Substitutions in a nanobody designed against a DUF7878 domain-containing protein

The starting design was a 121-residue nanobody that sat with all three CDR loops against a largely helical face of its target, a DUF7878 domain-containing protein. All structures and outcomes here were computed, and none has been tested experimentally.

Target sequence: MGSARGDQALKFACRNFGAPDLRRRGLTASSAPVAVLLVDIEADLAISDGSRTLWNEERFPVAELARALSLWLRLPDGERGNFTFDSMTYDVLGAVRITASDEGWQVGSVFAADAPIPPVTWESLLPELVDFIEEVRDRVTALGINPDFIPGF

Starting nanobody: EVQLVESGGGLVQAGGSLRLSCAASGRTSLLIIMGWFRQAPGKERTFVARITTKGSYTYYADSVKGRFTISRDNAKNTVYLQMNSLKPEDTAIYYCAALSIEYISQGYAYWGQGTQVTVSS

Predicted starting complex, target first:
Amino acid sequence: MGSARGDQALKFACRNFGAPDLRRRGLTASSAPVAVLLVDIEADLAISDGSRTLWNEERFPVAELARALSLWLRLPDGERGNFTFDSMTYDVLGAVRITASDEGWQVGSVFAADAPIPPVTWESLLPELVDFIEEVRDRVTALGINPDFIPGF
Amino acid sequence: EVQLVESGGGLVQAGGSLRLSCAASGRTSLLIIMGWFRQAPGKERTFVARITTKGSYTYYADSVKGRFTISRDNAKNTVYLQMNSLKPEDTAIYYCAALSIEYISQGYAYWGQGTQVTVSS
């Protein structure tokens, strides 16, 4: 049920996007340090193949992920390598991983190692990663926060 | 290769409107962002607006937010910049640019020749 013929495109979706802990900390959109924004901006993140949810995590640090992905994509092609999300929220590396193989690029998580997402092509993955980054920047802006701590394209 | 051709520039009175178009041709399936930059005489080229080609997410420079709208035609590989409430400081050559899968780490690799917008007071 993973990748069916013609359904190799992944989609990243955010629900319940917000920064609910800022007010509790006594901070506003304009007063919060970047390190706080990276931790407090969260959403329920789901990855799907267009027909079903393949992976999801509630209250995920989506701004931190978007920033990490944006910086990774800016590395020169020969130096970029695999992506391993190193989050301030988690004790272990790889809450999100993007790994090259002979069969394409595999998006995965150390929290779901027994339910791997089938590999996809770079040509299908890269536009989705860019859309995710730009969606998060847009959602951050809608909260009244300057999105520049997440580099845009 | 990809070619970008701008049109729609001209002379307009302050407070007026113009609509710029940018048509992309060639290997357009490789494009993931299209956008507009502008360059006033003697100044550096600056960002105006961009749109993603898959999800149509937009972003604007602060100086144009609320006045300019970027959009695209899904079928024609064309992006538009609707410019309303124009001011003399919007006077510039406007360039269409595109970011490609092939050059994601290098920034905007494709550029048009530019179209002049002149806003008179």
């Amino acid at each position: 049920m993973g990748s069916a013929r013609g359904d190799q495109a992944l989609k990243f979706a955010c629900r319940n996007f917000g920064a609910p802990d800022l007010r509790r900390r006594g901070l506003t959109a304009s007063s919060a340090p970047v390190a706080v924004l990276l931790v407090d901006i969260e959403a329920d993140l789901a990855i799907s193949d267009g027909s079903r949810t393949l992976w999801n995590e509630e209250r995920f640090p989506v701004a931190e992920l978007a920033r990490a992905l944006s910086l990774w994509l800016r590395l020169p092609d020969g130096e970029r390598g695999n992506f391993t999300f190193d989050s301030m929220t988690y004790d272990v590396l790889g809450a999100v991983r993007i790994t090259a193989s002979d069969e394409g690029w595999q998006v995965g998580s150390v929290f779901a190692a027994d339910a791997p997402i089938p590999p996809v092509t770079w040509e299908s993955l890269l536009p989705e990663l860019v859309d995710f980054i730009e969606e998060v920047r847009d959602r951050v802006t809608a909260l009244g926060i300057n999105p520049d701590f997440i580099p845009g394209f | 290769e990809v070619q970008l051709v701008e049109s729609g520039g001209g002379l307009v009175q302050a407070g007026g409107s113009l609509r710029l178009s940018c048509a992309a041709s060639g290997r357009t399936s490789l494009l993931i962002i299209m956008g507009w930059f502008r360059q006033a005489p003697g100044k550096e080229r600056t960002f105006v607006a961009r749109i993603t080609t898959k999800g149509s997410y937009t972003y604007y420079a602060d100086s144009v937010k609320g006045r300019f709208t970027i959009s695209r035609d899904n079928a024609k590989n064309t992006v538009y910049l609707q410019m309303n409430s124009l001011k003399p400081e919007d006077t510039a050559i406007y360039y269409c640019a595109a970011l490609s899968i092939e050059y994601i780490s290098q920034g905007y690799a494709y550029w048009g020749q530019g179209t002049q917008v002149t806003v008179s007071s």

Numbering is sequential along each chain and follows no antibody scheme. Ile32 and Ile33 of CDR1, with Ile101, Ile104 and Tyr108 of CDR3, covered a hydrophobic patch formed by target Leu126, Pro127, Val130 and Phe153. CDR2 lay along an acidic stretch, where Arg50 and Lys54 formed salt bridges with target Glu134 and Glu128, respectively. This was the first working design, and each new design was made from, and compared with, the working design of the moment.

With Ser105→Trp in CDR3, predicted binding was worse than that of the working design. The serine had rested against target Arg74, and the variant could not be placed reliably on the target. An indole may be hard to accommodate there, though no dependable structure showed this.

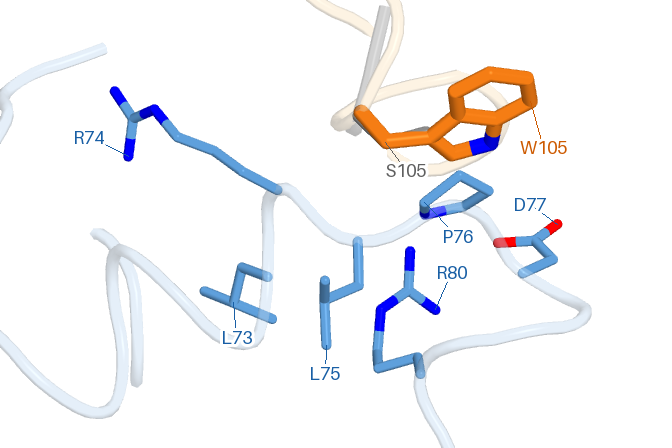
Ser105→Trp near target Arg74, Pro76 and Asp77, with the old side chain in gray, the new one in orange and target residues in blue. Each close-up shows one of several predicted models, with close polar atoms joined by dashes; the text counts only contacts that most of the models share.

Ile33→Trp/Lys54→Glu/Ile104→Tyr sharply reduced modelled binding. Both isoleucines had touched target Phe153, and Lys54 had paired with target Glu128. The new pose was uncertain, but larger rings could have crowded the hydrophobic patch, and a glutamate would have faced like charges.

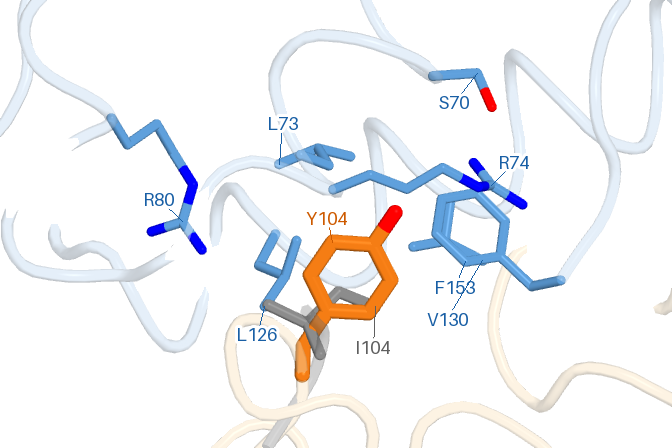
Ile104→Tyr laid onto the earlier design's pose, near target Leu126, Val130 and Phe153.

Ile33→Leu/Tyr57→Trp/Leu99→Ala, one substitution in each CDR, was predicted to weaken binding greatly. Ile33 had lain against target Val130 and Phe153, Tyr57 had stretched along Asp131, Glu134 and Glu135, and Leu99 had grazed Phe153. All three kept their broad chemical character, suggesting that shape mattered, but there was no trustworthy pose to examine.

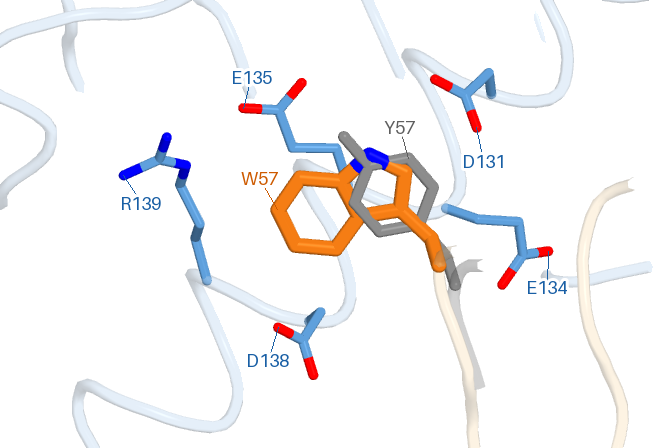
Tyr57→Trp beside target Asp131, Glu134, Glu135 and Asp138.

After Arg50→Glu/Thr58→Arg/Leu99→Met, computed binding was far worse than that of the working design. Besides pairing with target Glu134, Arg50 had leaned on Phe153 and hydrogen-bonded to its backbone, whereas the nanobody's Thr58 and Leu99 had only brushed the target. The charge reversal was the natural suspect, though it came with other changes and the variant had no settled pose.

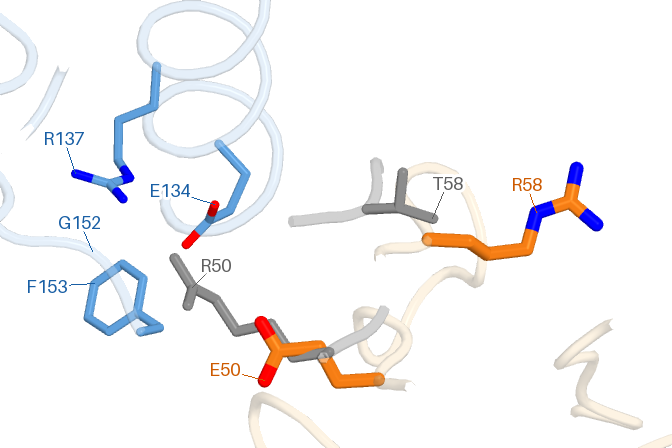
Arg50→Glu/Thr58→Arg with target Glu134, Arg137 and Phe153.

Arg50→Ile alone cut predicted binding severely. Isoleucine offers hydrophobic surface but can make neither the salt bridge nor the side-chain hydrogen bond, and the nanobody's placement became uncertain. Those polar interactions apparently outweighed any cost of holding arginine near the target's positively charged Arg137.

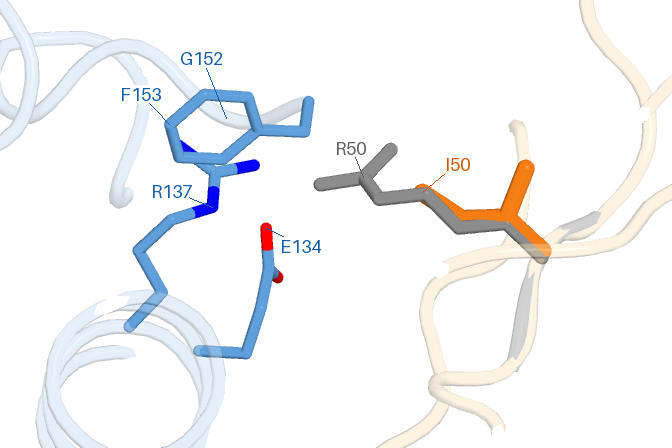
Arg50→Ile laid onto the earlier design's pose, near target Glu134, Arg137 and Phe153.

Leu99→Gly/Ile104→Phe/Ser105→Lys, all in CDR3, was predicted to weaken binding substantially. No reliable complex emerged. Glycine may have loosened the loop, phenylalanine may have fitted poorly against target Leu126 and Phe153, and lysine would have brought positive charge toward target Arg74.

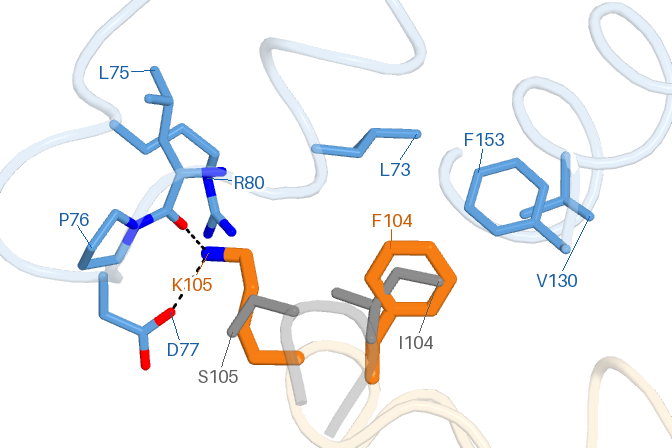
Ile104→Phe/Ser105→Lys among target Leu73, Asp77, Arg80 and Phe153.

With Arg50→Ser/Tyr57→Arg/Ile104→Tyr, expected binding fell far below that of the working design. Serine is too short to replace arginine's links to target Glu134 and Phe153. An arginine at nanobody position 57 might have suited the acidic helix, but the pose was too uncertain to reveal any such benefit.

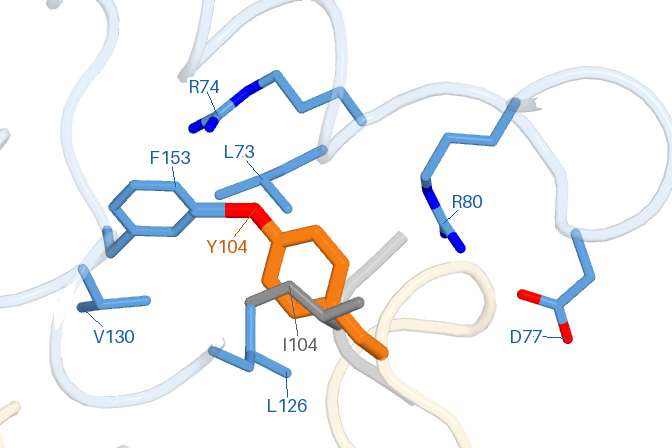
Ile104→Tyr with target Leu73, Arg74, Leu126 and Phe153.

Ser105→Ala strongly reduced modelled binding. Only a hydroxyl was removed, yet the variant could no longer be positioned with confidence. Since a smaller and a larger residue both fared badly here, bulk alone seemed an insufficient explanation. The hydroxyl may have supported the loop's shape, but the contact with target Arg74 did not explain so large a loss.

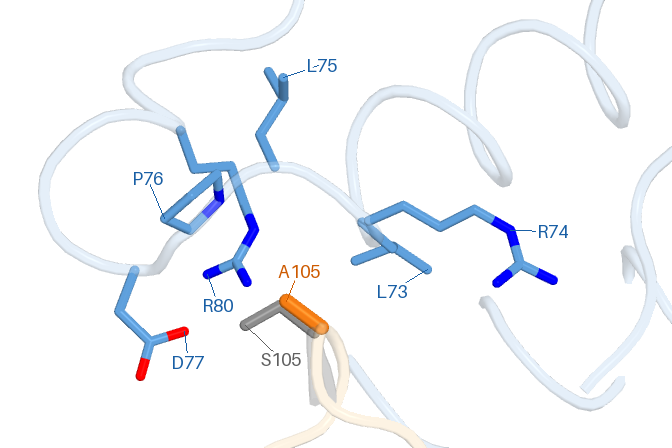
Ser105→Ala near target Arg74, Pro76 and Asp77.

Lys54→Asp/Gly55→Asn/Ser105→Asn was computed to weaken binding greatly. It put an acid where lysine had paired with target Glu128, replaced a glycine whose backbone had hydrogen-bonded to target Asp131, and again removed the CDR3 serine. Without a dependable pose, repulsion was only one plausible cause. The starting nanobody remained the working design.

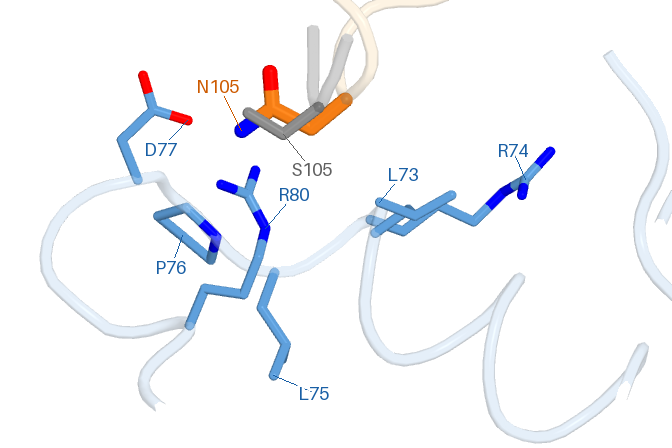
Ser105→Asn near target Arg74, Asp77 and Arg80.

After Ile32→Leu in CDR1, predicted binding was better than that of the working design. Isoleucine had touched target Leu126, Pro127 and Val130, while leucine kept only Leu126 and Pro127. Moving the branch one carbon farther from the backbone may have eased the fit, though the contacts alone did not account for the gain. Leu32 was carried forward.

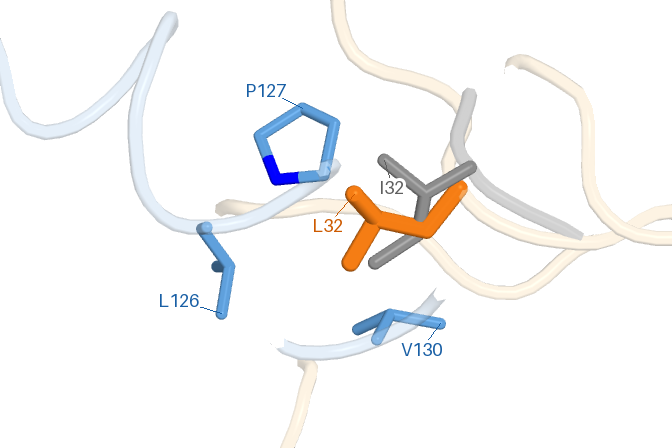
Ile32→Leu beside target Leu126, Pro127 and Val130.

Thr53→Trp/Lys54→Arg/Gly55→Lys in CDR2 gave a large boost to modelled binding. Lys54 had touched target Pro127 and Asp131 but formed a salt bridge only with Glu128. Arg54 stayed against Pro127 and bridged both Glu128 and Asp131, as a broad guanidinium group can. Lys55 lay against Asp131 in place of glycine's backbone hydrogen bond, and position 53 made no persistent contact before or after.

Nearby, the nanobody's Leu32 reached target Val130, Ile33 reached Glu134, and Tyr57 traded its Asp131 contact and a hydrogen bond to Glu135 for contact with Asp138. Nanobody Thr52 lost its hydrogen bond to Asp131. A better charge match with the acidic helix was a reasonable reading, although no single substitution could be credited. All three joined Leu32 in the working design.

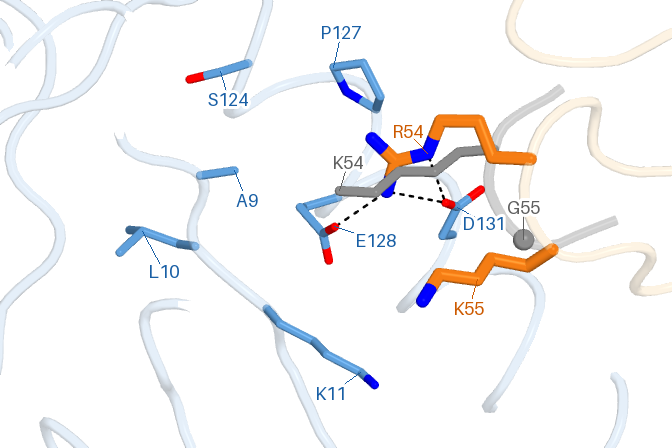
Lys54→Arg/Gly55→Lys with target Pro127, Glu128 and Asp131.

Arg50→Ser/Ile101→Arg/Ile104→Val was predicted to make binding far weaker. Ser50 retained none of arginine's contacts. Arg101 stayed against target Pro127 and hydrogen-bonded to the Glu123 backbone but gave up Leu126, while Val104 still touched Leu126 and Phe153. A new salt bridge from nanobody Lys55 to target Glu128 evidently did not compensate. Losing Arg50 probably contributed, given its earlier replacement alone.

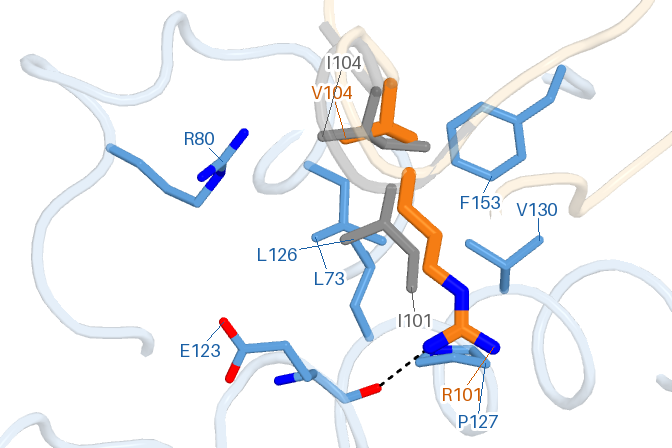
Ile101→Arg/Ile104→Val with target Glu123, Leu126, Pro127 and Phe153.

With Gln106→Glu in CDR3, computed binding was on par with that of the working design. Neither side chain engaged the target consistently, which probably explains why the added charge mattered little. The substitution was not kept.

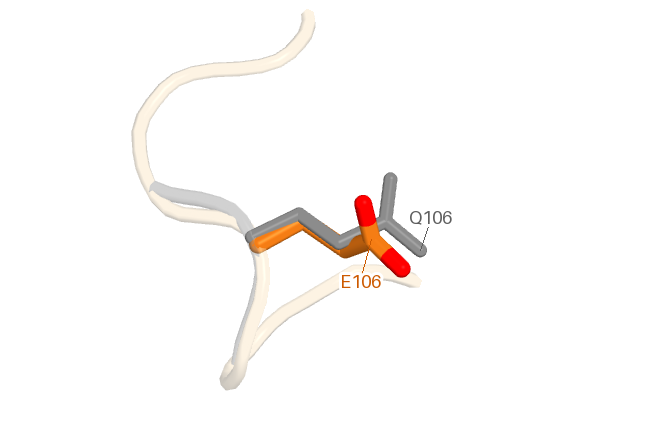
Gln106→Glu, with no target residue close enough to be drawn.

Leu30→Ser/Gln106→Glu/Tyr108→Phe did not appreciably alter predicted binding. Nanobody positions 30 and 106 had no lasting target contact in either form. Phe108 kept its ring against target Phe153 but lost tyrosine's hydrogen bond to that residue's backbone, suggesting that the bond was dispensable in this combination. The working design stood.

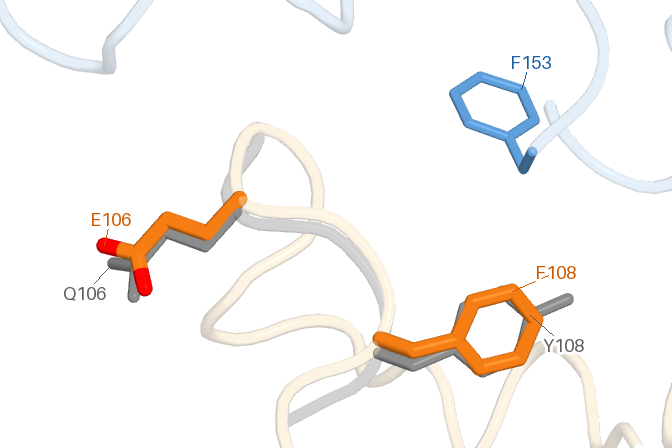
Gln106→Glu/Tyr108→Phe with target Phe153.

Arg50→Asp was predicted to weaken binding drastically. A short acid replaced the long cation that had reached target Glu134 and Phe153, and no credible pose remained. Repulsion from Glu134 may have added to the damage, but neutral isoleucine had also fared very badly, so the loss of arginine's interactions was the likelier common cause.

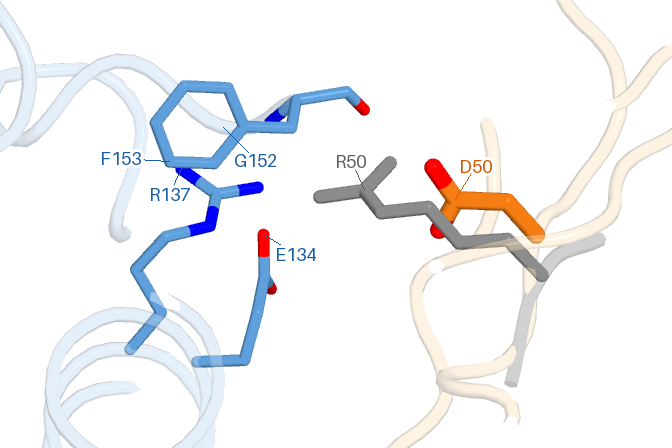
Arg50→Asp near target Glu134, Arg137 and Phe153.

After Leu31→Ile in CDR1, expected binding roughly matched that of the working design. Neither isomer held a steady contact with the target. Nanobody Ile101 picked up a contact with target Glu123 to no evident benefit, and the substitution was left behind.

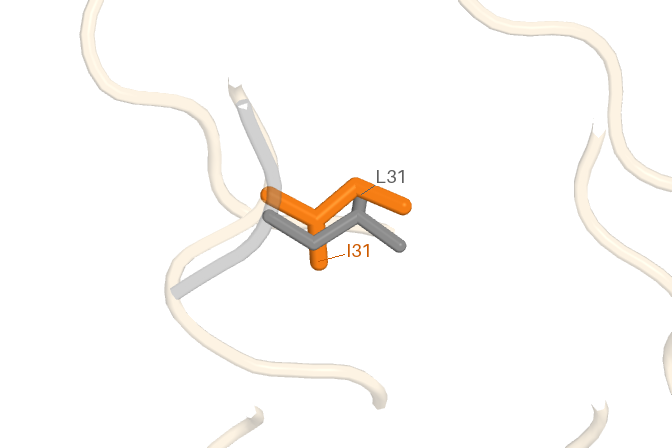
Leu31→Ile, with no target residue near enough to be shown.

Leu99→Pro in CDR3 greatly reduced modelled binding. In the working design leucine rested against target Phe153, and proline lost that contact. The loop found other partners: the backbones of Ile101 and Ile104 hydrogen-bonded to target Trp122 and Asp77, respectively, and Tyr103 touched Asp77. Meanwhile, nanobody Leu32 left Val130 and Ile101 left Pro127. Proline's constrained backbone probably reshaped CDR3 at the expense of the hydrophobic fit, and it was not kept.

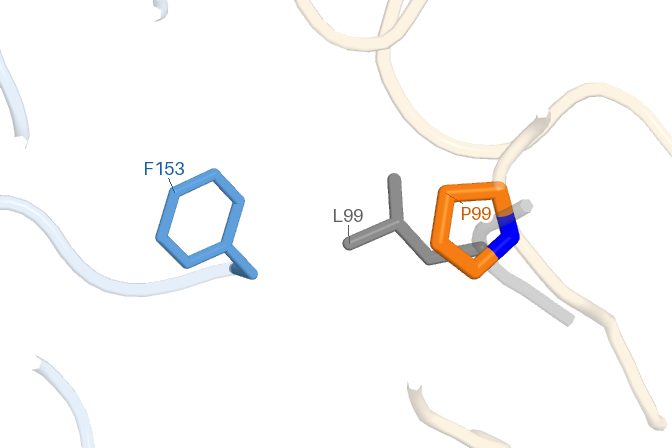
Leu99→Pro with target Phe153.

The best design overall carried Ile32→Leu/Thr53→Trp/Lys54→Arg/Gly55→Lys. It had a confidently modelled interface and was predicted to bind far better than the starting nanobody.

Final nanobody: EVQLVESGGGLVQAGGSLRLSCAASGRTSLLLIMGWFRQAPGKERTFVARITWRKSYTYYADSVKGRFTISRDNAKNTVYLQMNSLKPEDTAIYYCAALSIEYISQGYAYWGQGTQVTVSS

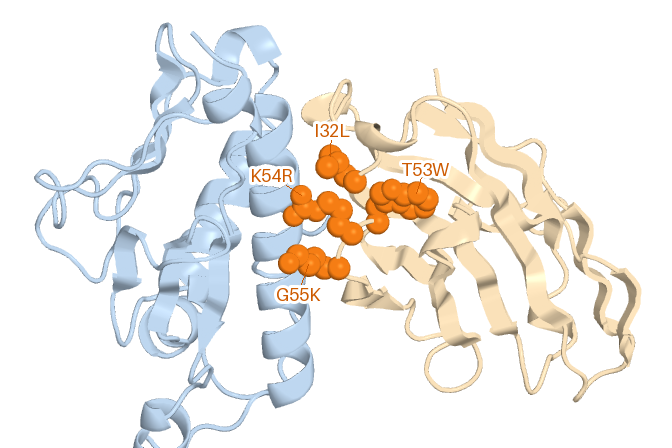
The whole final complex, with the target in pale blue, the nanobody in pale orange and the side chains that differ from the start as orange spheres.

Against this target, the predictions favored hydrophobic side chains over Leu126, Pro127, Val130 and Phe153, and positive ones along Glu128, Asp131 and Glu134. On the nanobody, the hydrophobic surface came from aliphatic Leu32, Ile33, Leu99, Ile101 and Ile104, plus a ring at 108, where either tyrosine or phenylalanine served. The clearest preference among the charges was for Arg50, which reached both target Glu134 and Phe153, while Arg54 and Lys55 were favored as a group with Trp53. Serine was preferred at 105 for reasons that remained unclear, and positions 30, 31 and 106 tolerated the substitutions tried. The predictions argued against replacing Arg50 or Ser105 and against proline at 99. Less firmly, because these were tried only in combinations, they also disfavored acids at 54 and large aromatic rings at 33 or 104.